# Side-chain swaps in a minibinder against a Rhodococcus SnoaL-like protein

The target is a SnoaL-like domain-containing protein from Rhodococcus.

Target sequence: MTSPTAAAAKNAETIRAFADGQNNIDRQAIEALLTEDATFYPGARDALFEGREAFLDALLGWLNNHEDGRFKILTEIYTDDEAVNEWRFVAKTKDGADVDTHGIDYFKLRDGKILSKSSFRKV

Starting binder sequence: MIILKIKGDFDKDEFIEVILKFQKKNPVPIFINPRKNETEIFAHKKYKKTAKKLKKELEKNGYDVEMREL

Predicted starting complex, target first:
């Protein structure tokens, strides 16, 4: 295993901070990690949110529609311009139904910030 | 991670059915985001052999598939 490049190390920092921001539902922390033109593909067919504000609104809206939500990161991969997080998300809906889902987020990064986040669901 | 990229626009319900039939005979956890013109599938590196079989099965069903490892 070779040592990570400075870019990959920076990207690891960014994605880990993003994961923490999601678990803390911290809009300001997440906002600081996105490019202005960041895009979000949430894994619902053809759904796409373009731009940092649309990204934040969509992501935080989804997070706030849950109680006690927590992402547990299972697999991490960081390169100079891409990242992968495999995750398990456990929560309750506002109506009290259990949520336990398993997926992958694929990120493209630019200059240490998130350019895009694409979500993939386990089949 | 093994990434299969499936080019083109196709009926996603038909695509998913091919995947599910494959999984019945070849158990493998895979992660999918079916999108217009750029559908991707992720699988763990330890399932590389099975991912290669899936690529061949998709090609047999007329899909244009590229495989890379990340």

All structures and effects on binding here are computed estimates, not measurements.

## Round 1: F42P

With F42P, the binder is predicted to bind the target far less readily. Phe42, on the binder's third strand, rests against the target's Ile104, Tyr106 and Phe120, whereas the proline variant yields no reliable complex. Proline removes a large hydrophobic surface and a backbone NH used in strand pairing, and either loss could be responsible. The starting design remains the reference.

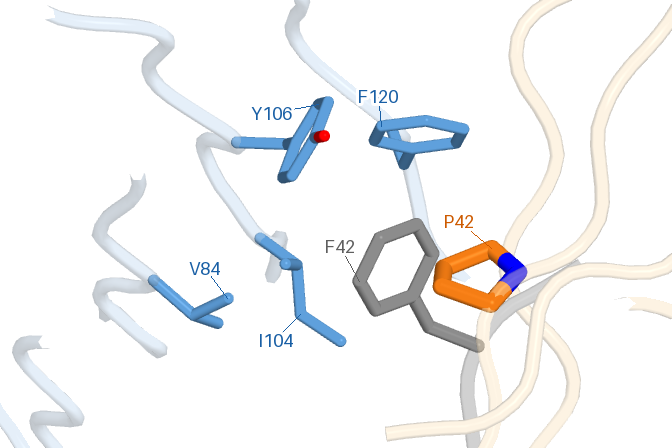
F42P beside the target's Val84, Ile104, Tyr106 and Phe120, with the old side chain gray, the new one orange and target residues blue. Each close-up shows one of several predicted models, with close polar atoms joined by dashes; the description keeps to bonds found in a majority of the models.

## Round 2: E66K

There is reason to expect that E66K makes binding neither stronger nor weaker. Neither glutamate nor lysine at this site on the binder's fourth strand keeps in touch with the target, which probably explains why reversing the charge matters little. The swap is not kept.

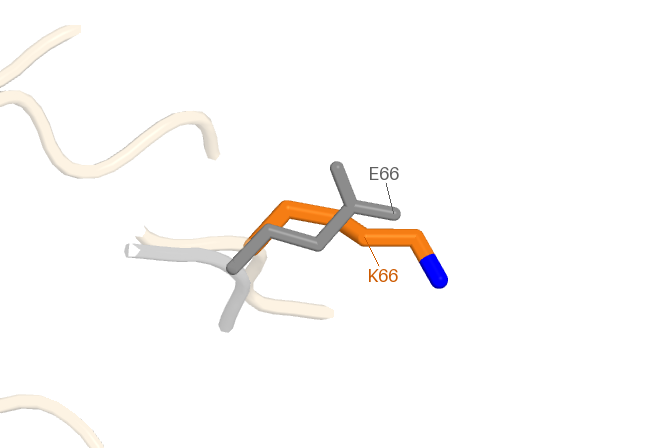
E66K, with no target residue near enough to be drawn.

## Round 3: I30L

I30L is a predicted gain for binding. The binder's loop residue Ile30 lies against the target's Val123 and shares a backbone hydrogen bond with it. Leucine retains the bond but loses the packing, so the contacts do not explain the gain. This variant becomes the reference.

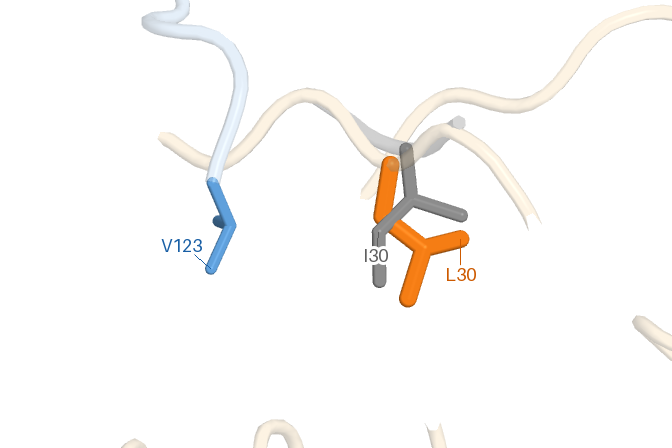
I30L next to the target's Val123.

## Round 4: I32V/H44F

Carrying I32V/H44F, the binder is expected to bind about as before. On its second strand, Val32 preserves isoleucine's backbone bond to the target's Arg121 and its packing on Val123. In a binder loop, Phe44 leans on the target's Glu86 but cannot hydrogen-bond to it as histidine does. A few contacts elsewhere also lapse, and neither swap is kept.

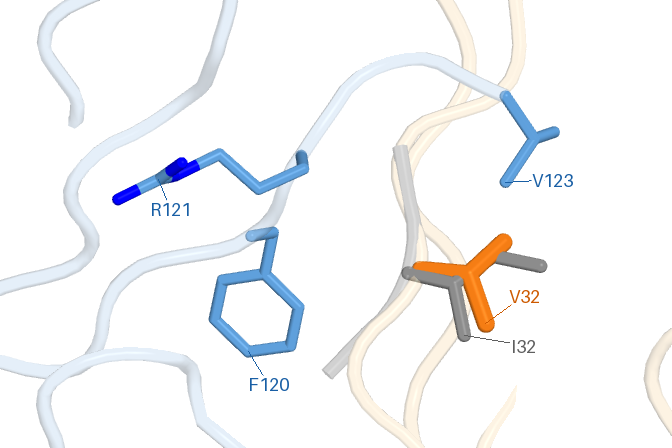
I32V with the target's Phe120, Arg121 and Val123.

## Round 5: M1F/L30W

M1F/L30W can be expected to make binding weaker. Phe1, on the binder's first strand, covers the same target residues as methionine: Thr75, Ile77, Val84 and Ile104. The binder's Trp30 keeps the backbone bond to the target's Val123, which also gains a hydrogen bond from the binder's Gln23. These contacts do not account for the decline, and neither larger side chain can be singled out. The reference stands.

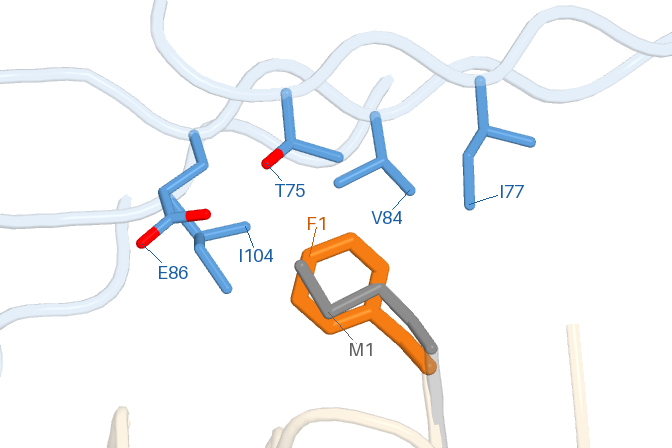
M1F against the target's Thr75, Ile77, Val84, Glu86 and Ile104.

## Round 6: E40M/L70I

E40M/L70I is a computed gain for binding. On the binder's third strand, Glu40 touches the target's Phe120, while Met40 also reaches Tyr106. At the end of the fourth strand, Leu70 meets only the target's Glu82, while Ile70 extends to Ile77, Thr79 and Val84 as well.

Removing a charge beside aromatic rings and widening nonpolar coverage are both plausible benefits, but their shares cannot be separated. Elsewhere, the binder's Lys12 gains a salt bridge to the target's Asp46, and some packing by binder residues Met1, Phe31 and Asn33 is lost. Both swaps enter the reference.

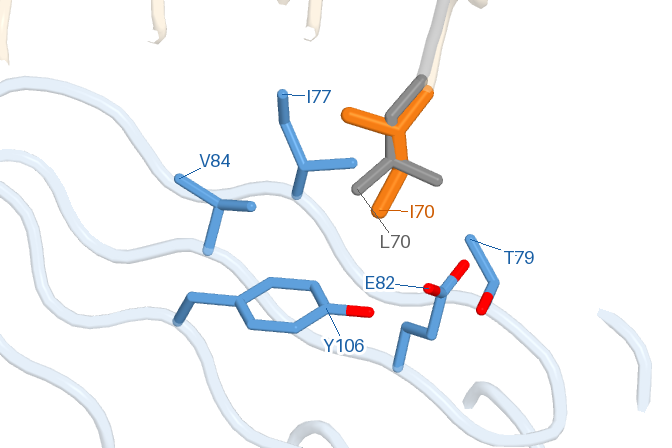
L70I among the target's Ile77, Thr79, Glu82, Val84 and Tyr106.

## Round 7: P29G

With P29G, the binder is modelled as binding about as readily as before. Proline and glycine in this binder loop both merely graze the target's Lys122, so the ring seems to contribute little. The salt bridge from the binder's Lys12 disappears without evident cost. The reference is unchanged.

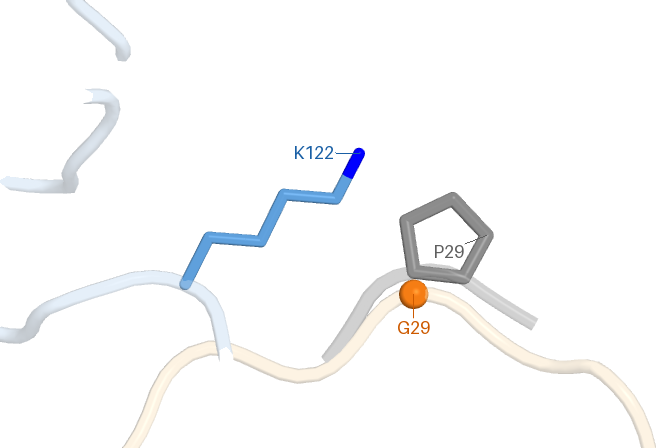
P29G near the target's Lys122.

## Round 8: F31I

There is reason to expect that F31I makes binding much weaker. Phe31, on the binder's second strand, nestles among the target's Glu86, His102, Gly103, Ile104, Arg121 and Lys122. With isoleucine, no dependable binding arrangement emerges. Hydrophobicity alone appears insufficient here, perhaps because a short, branched side chain cannot span the surface covered by a flat ring. Phe31 stays.

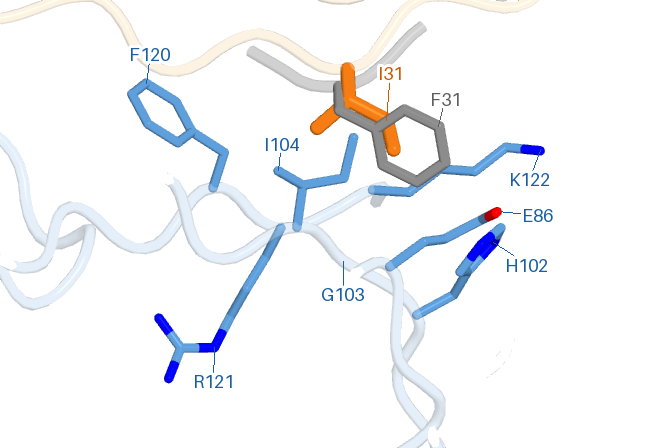
F31I with the target's Glu86, His102, Gly103, Ile104, Phe120, Arg121 and Lys122.

## Round 9: P34E

P34E is a predicted gain for binding. Pro34, in a binder loop, only brushes the target's Arg45. Glu34 packs against that arginine, forms salt bridges with it and the target's Arg121, and makes a backbone hydrogen bond with the target's Asp46.

The acid complements the arginines, and replacing proline frees a backbone NH, so both charge and backbone chemistry may help. The binder's Met1 and Ile32 also gain packing. The swap joins the reference.

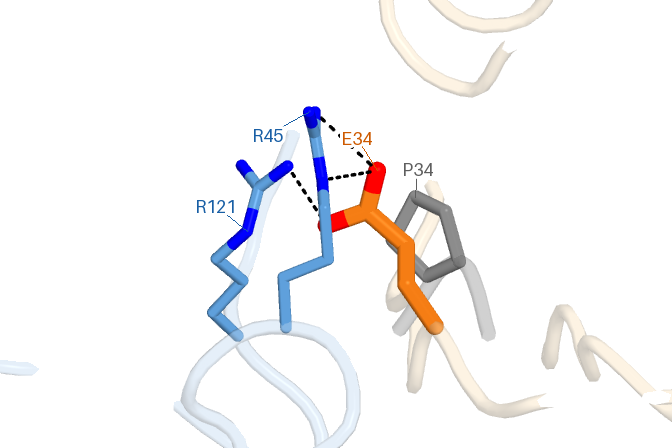
P34E with the target's Arg45 and Arg121.

## Round 10: K7S/F42E

Given K7S/F42E, the binder is expected to bind far less readily. Lys7, on its first strand, has no lasting target contact, whereas Phe42 sits on the target's Val84, Ile104, Tyr106 and Phe120. The variant has no credible modelled complex. Placing a charge on that hydrophobic patch is the likelier cause, although K7S is not tested alone. Both swaps are dropped.

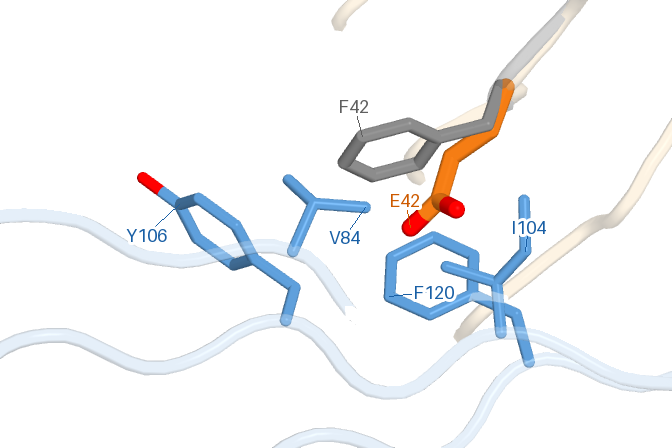
F42E, laid onto the earlier design's pose, with the target's Val84, Ile104, Tyr106 and Phe120.

## Round 11: F31H

F31H can be expected to make binding weaker. The binder's His31 retains phenylalanine's packing on the target's Gly103, Ile104, Arg121 and Lys122, adds Phe120, and trades packing on His102 for a hydrogen bond. The binder's His44 meanwhile loses its hold on the target's Glu86.

Unlike isoleucine, histidine preserves a defined complex, which suggests that a flat ring matters and that a larger, nonpolar one fits best. The reference keeps Phe31.

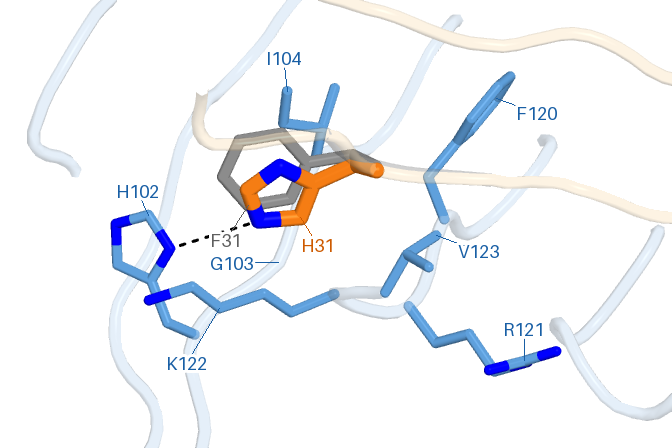
F31H beside the target's His102, Gly103, Ile104, Phe120, Arg121, Lys122 and Val123.

## Round 12: I32F/R35Y

I32F/R35Y is a computed loss for binding. The binder's Phe32 keeps the backbone bond to the target's Arg121 and the packing on Val123, but loses isoleucine's packing on Arg121. In the following binder loop, Tyr35 still touches the target's Tyr41 but lacks arginine's hydrogen bond to Ser118.

The binder's Glu34 also loses its links to the target's Asp46 and Arg121. That disturbance may explain the decline, though this round cannot assign it to either swap. Neither is kept.

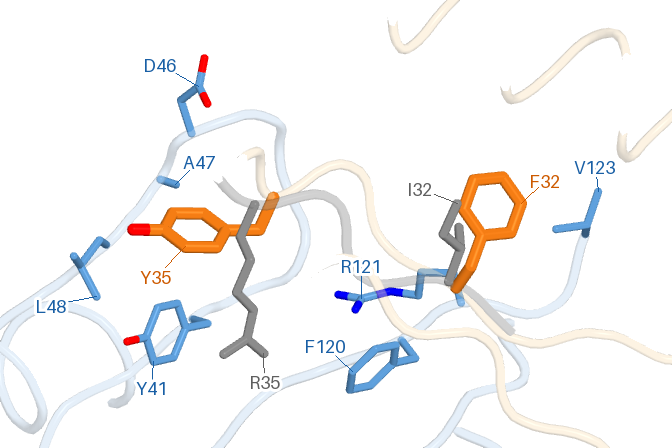
I32F/R35Y with the target's Tyr41, Asp46, Ala47, Leu48, Phe120, Arg121 and Val123.

## Round 13: R35Y/F42M

With R35Y/F42M, the binder is predicted to bind about as before. Its Tyr35 again lacks the bond to the target's Ser118, but here spreads from Tyr41 onto Asp46, Ala47 and Leu48. The binder's Met42 holds the target's Ile104, Tyr106 and Phe120 while losing Val84. The swaps could be individually harmless or could offset each other. The reference stands.

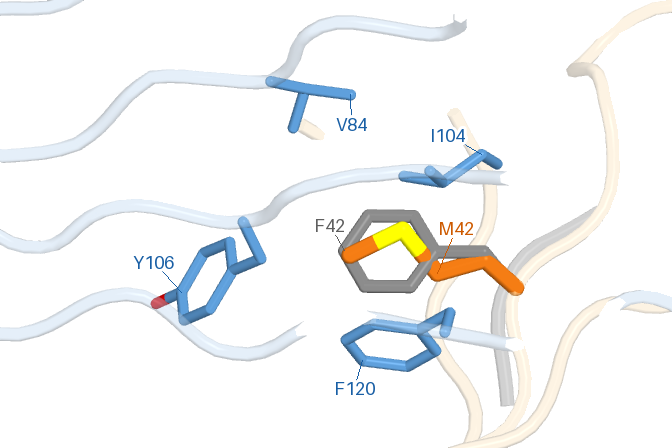
F42M against the target's Val84, Ile104, Tyr106 and Phe120.

## Round 14: H44Y

There is reason to expect that H44Y leaves binding strength about the same. Like histidine, tyrosine in this binder loop both packs on the target's Glu86 and hydrogen-bonds to it, so it appears to be an equivalent partner. The binder's Met1 loses some packing, and the swap is not adopted.

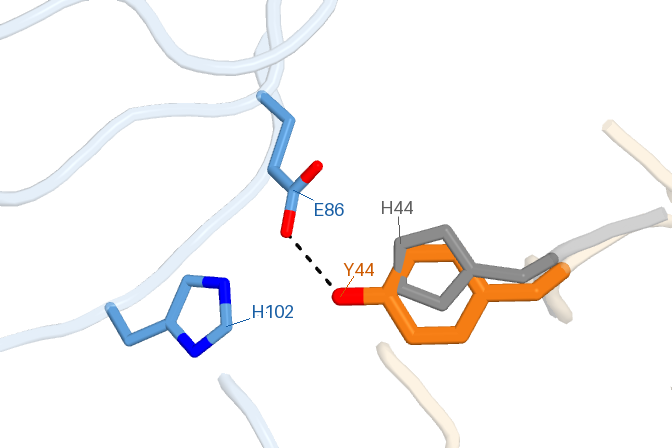
H44Y with the target's Glu86 and His102.

## Round 15: R35Q

R35Q is predicted to be binding-neutral. The binder's Gln35 stays on the target's Tyr41, adds packing on Asp46, and replaces the bond to Ser118 with one to the backbone of Ala47. Neither the positive charge nor the serine contact seems essential. Arg35 remains in the reference.

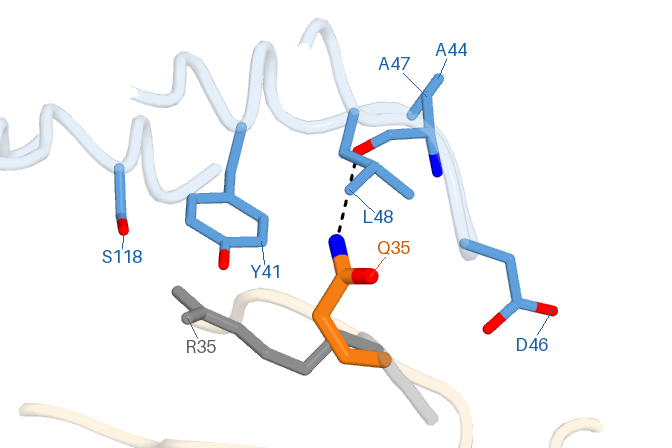
R35Q among the target's Tyr41, Ala44, Asp46, Ala47, Leu48 and Ser118.

## Round 16: R35K/F42D

Carrying R35K/F42D, the binder is expected to bind far less readily. No trustworthy complex forms, so the new contacts cannot be read. Lysine preserves the charge of the binder's Arg35, whereas aspartate puts a short, charged group where Phe42 covers the target's hydrophobic patch. The parallel with round 10 points to position 42, without isolating it. Both swaps are dropped.

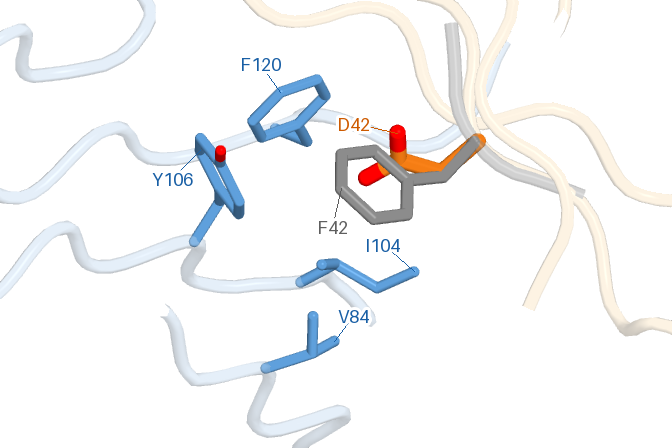
F42D, laid onto the earlier design's pose, with the target's Val84, Ile104, Tyr106 and Phe120.

## Round 17: F42M

F42M alone can be expected to make binding neither stronger nor weaker. The binder's Met42 again gives up the target's Val84 but keeps Ile104, Tyr106 and Phe120, and the binder's Phe31 picks up Phe120. This site appears to need nonpolar bulk more than aromaticity.

The result also implies that R35Y is roughly neutral in round 13, making I32F the likelier source of the decline in round 12. The reference retains Phe42.

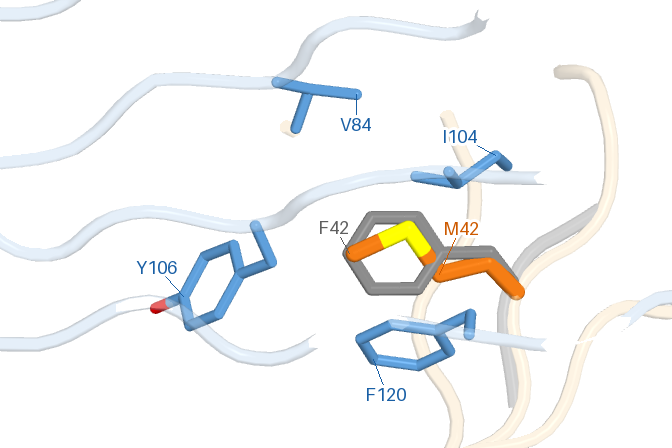
F42M with the target's Val84, Ile104, Tyr106 and Phe120.

## Round 18: K12Y/R35M

K12Y/R35M is binding-neutral in the predictions. On the binder's first helix, Tyr12 packs on the target's Arg45 as lysine does, and exchanges the salt bridge to Asp46 for a hydrogen bond. The binder's Met35 loses the bond to the target's Ser118 but touches Asp46 and Leu48 alongside Tyr41. The new contacts may compensate for those lost, and neither swap is kept.

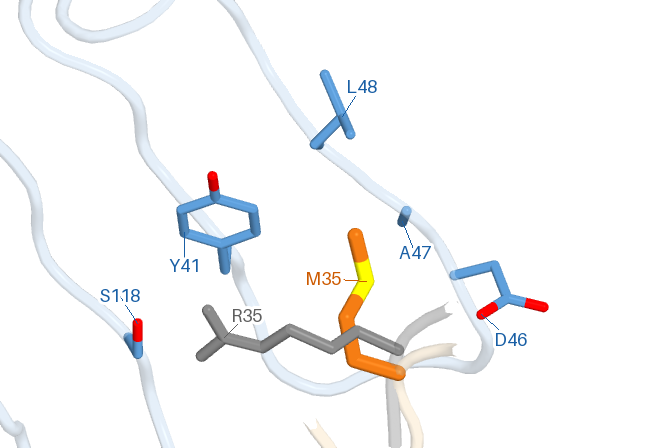
R35M near the target's Tyr41, Asp46, Ala47, Leu48 and Ser118.

## The best design

The best design is the reference from round 9, which carries I30L/P34E/E40M/L70I. Its interface is modelled with confidence, and its predicted binding is far better than that of the starting design.

Final binder sequence: MIILKIKGDFDKDEFIEVILKFQKKNPVPLFINERKNETMIFAHKKYKKTAKKLKKELEKNGYDVEMREI

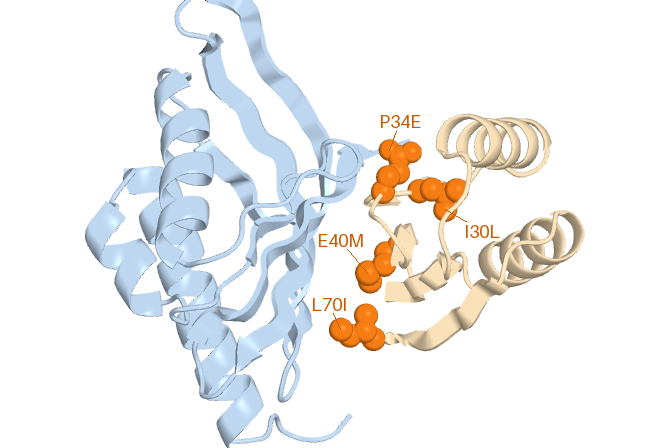
The final complex, with the target pale blue, the binder pale orange and side chains that differ from the start as orange spheres.

## What the target wants from a binder

The predictions favor nonpolar coverage of the target's sheet. Binder position 31 does best with phenylalanine against the target's His102, Gly103 and Ile104. Position 42 needs a large hydrophobic side chain, phenylalanine or methionine, over the target's Ile104, Tyr106 and Phe120. The binder's Met40 and Ile70, favored as a pair, extend this coverage.

Around that core, the models favor backbone pairing of binder residues 30 and 32 with the target's Val123 and Arg121, with leucine at 30 and isoleucine or valine at 32. Glutamate at binder position 34 suits the target's Arg45 and Arg121. Binder positions 29, 35, 44 and 66 appear more permissive. The changes the predictions disfavor are proline or an acid at 42, isoleucine or histidine at 31 and, less certainly, an aromatic ring at 32 or rings at 1 and 30 together.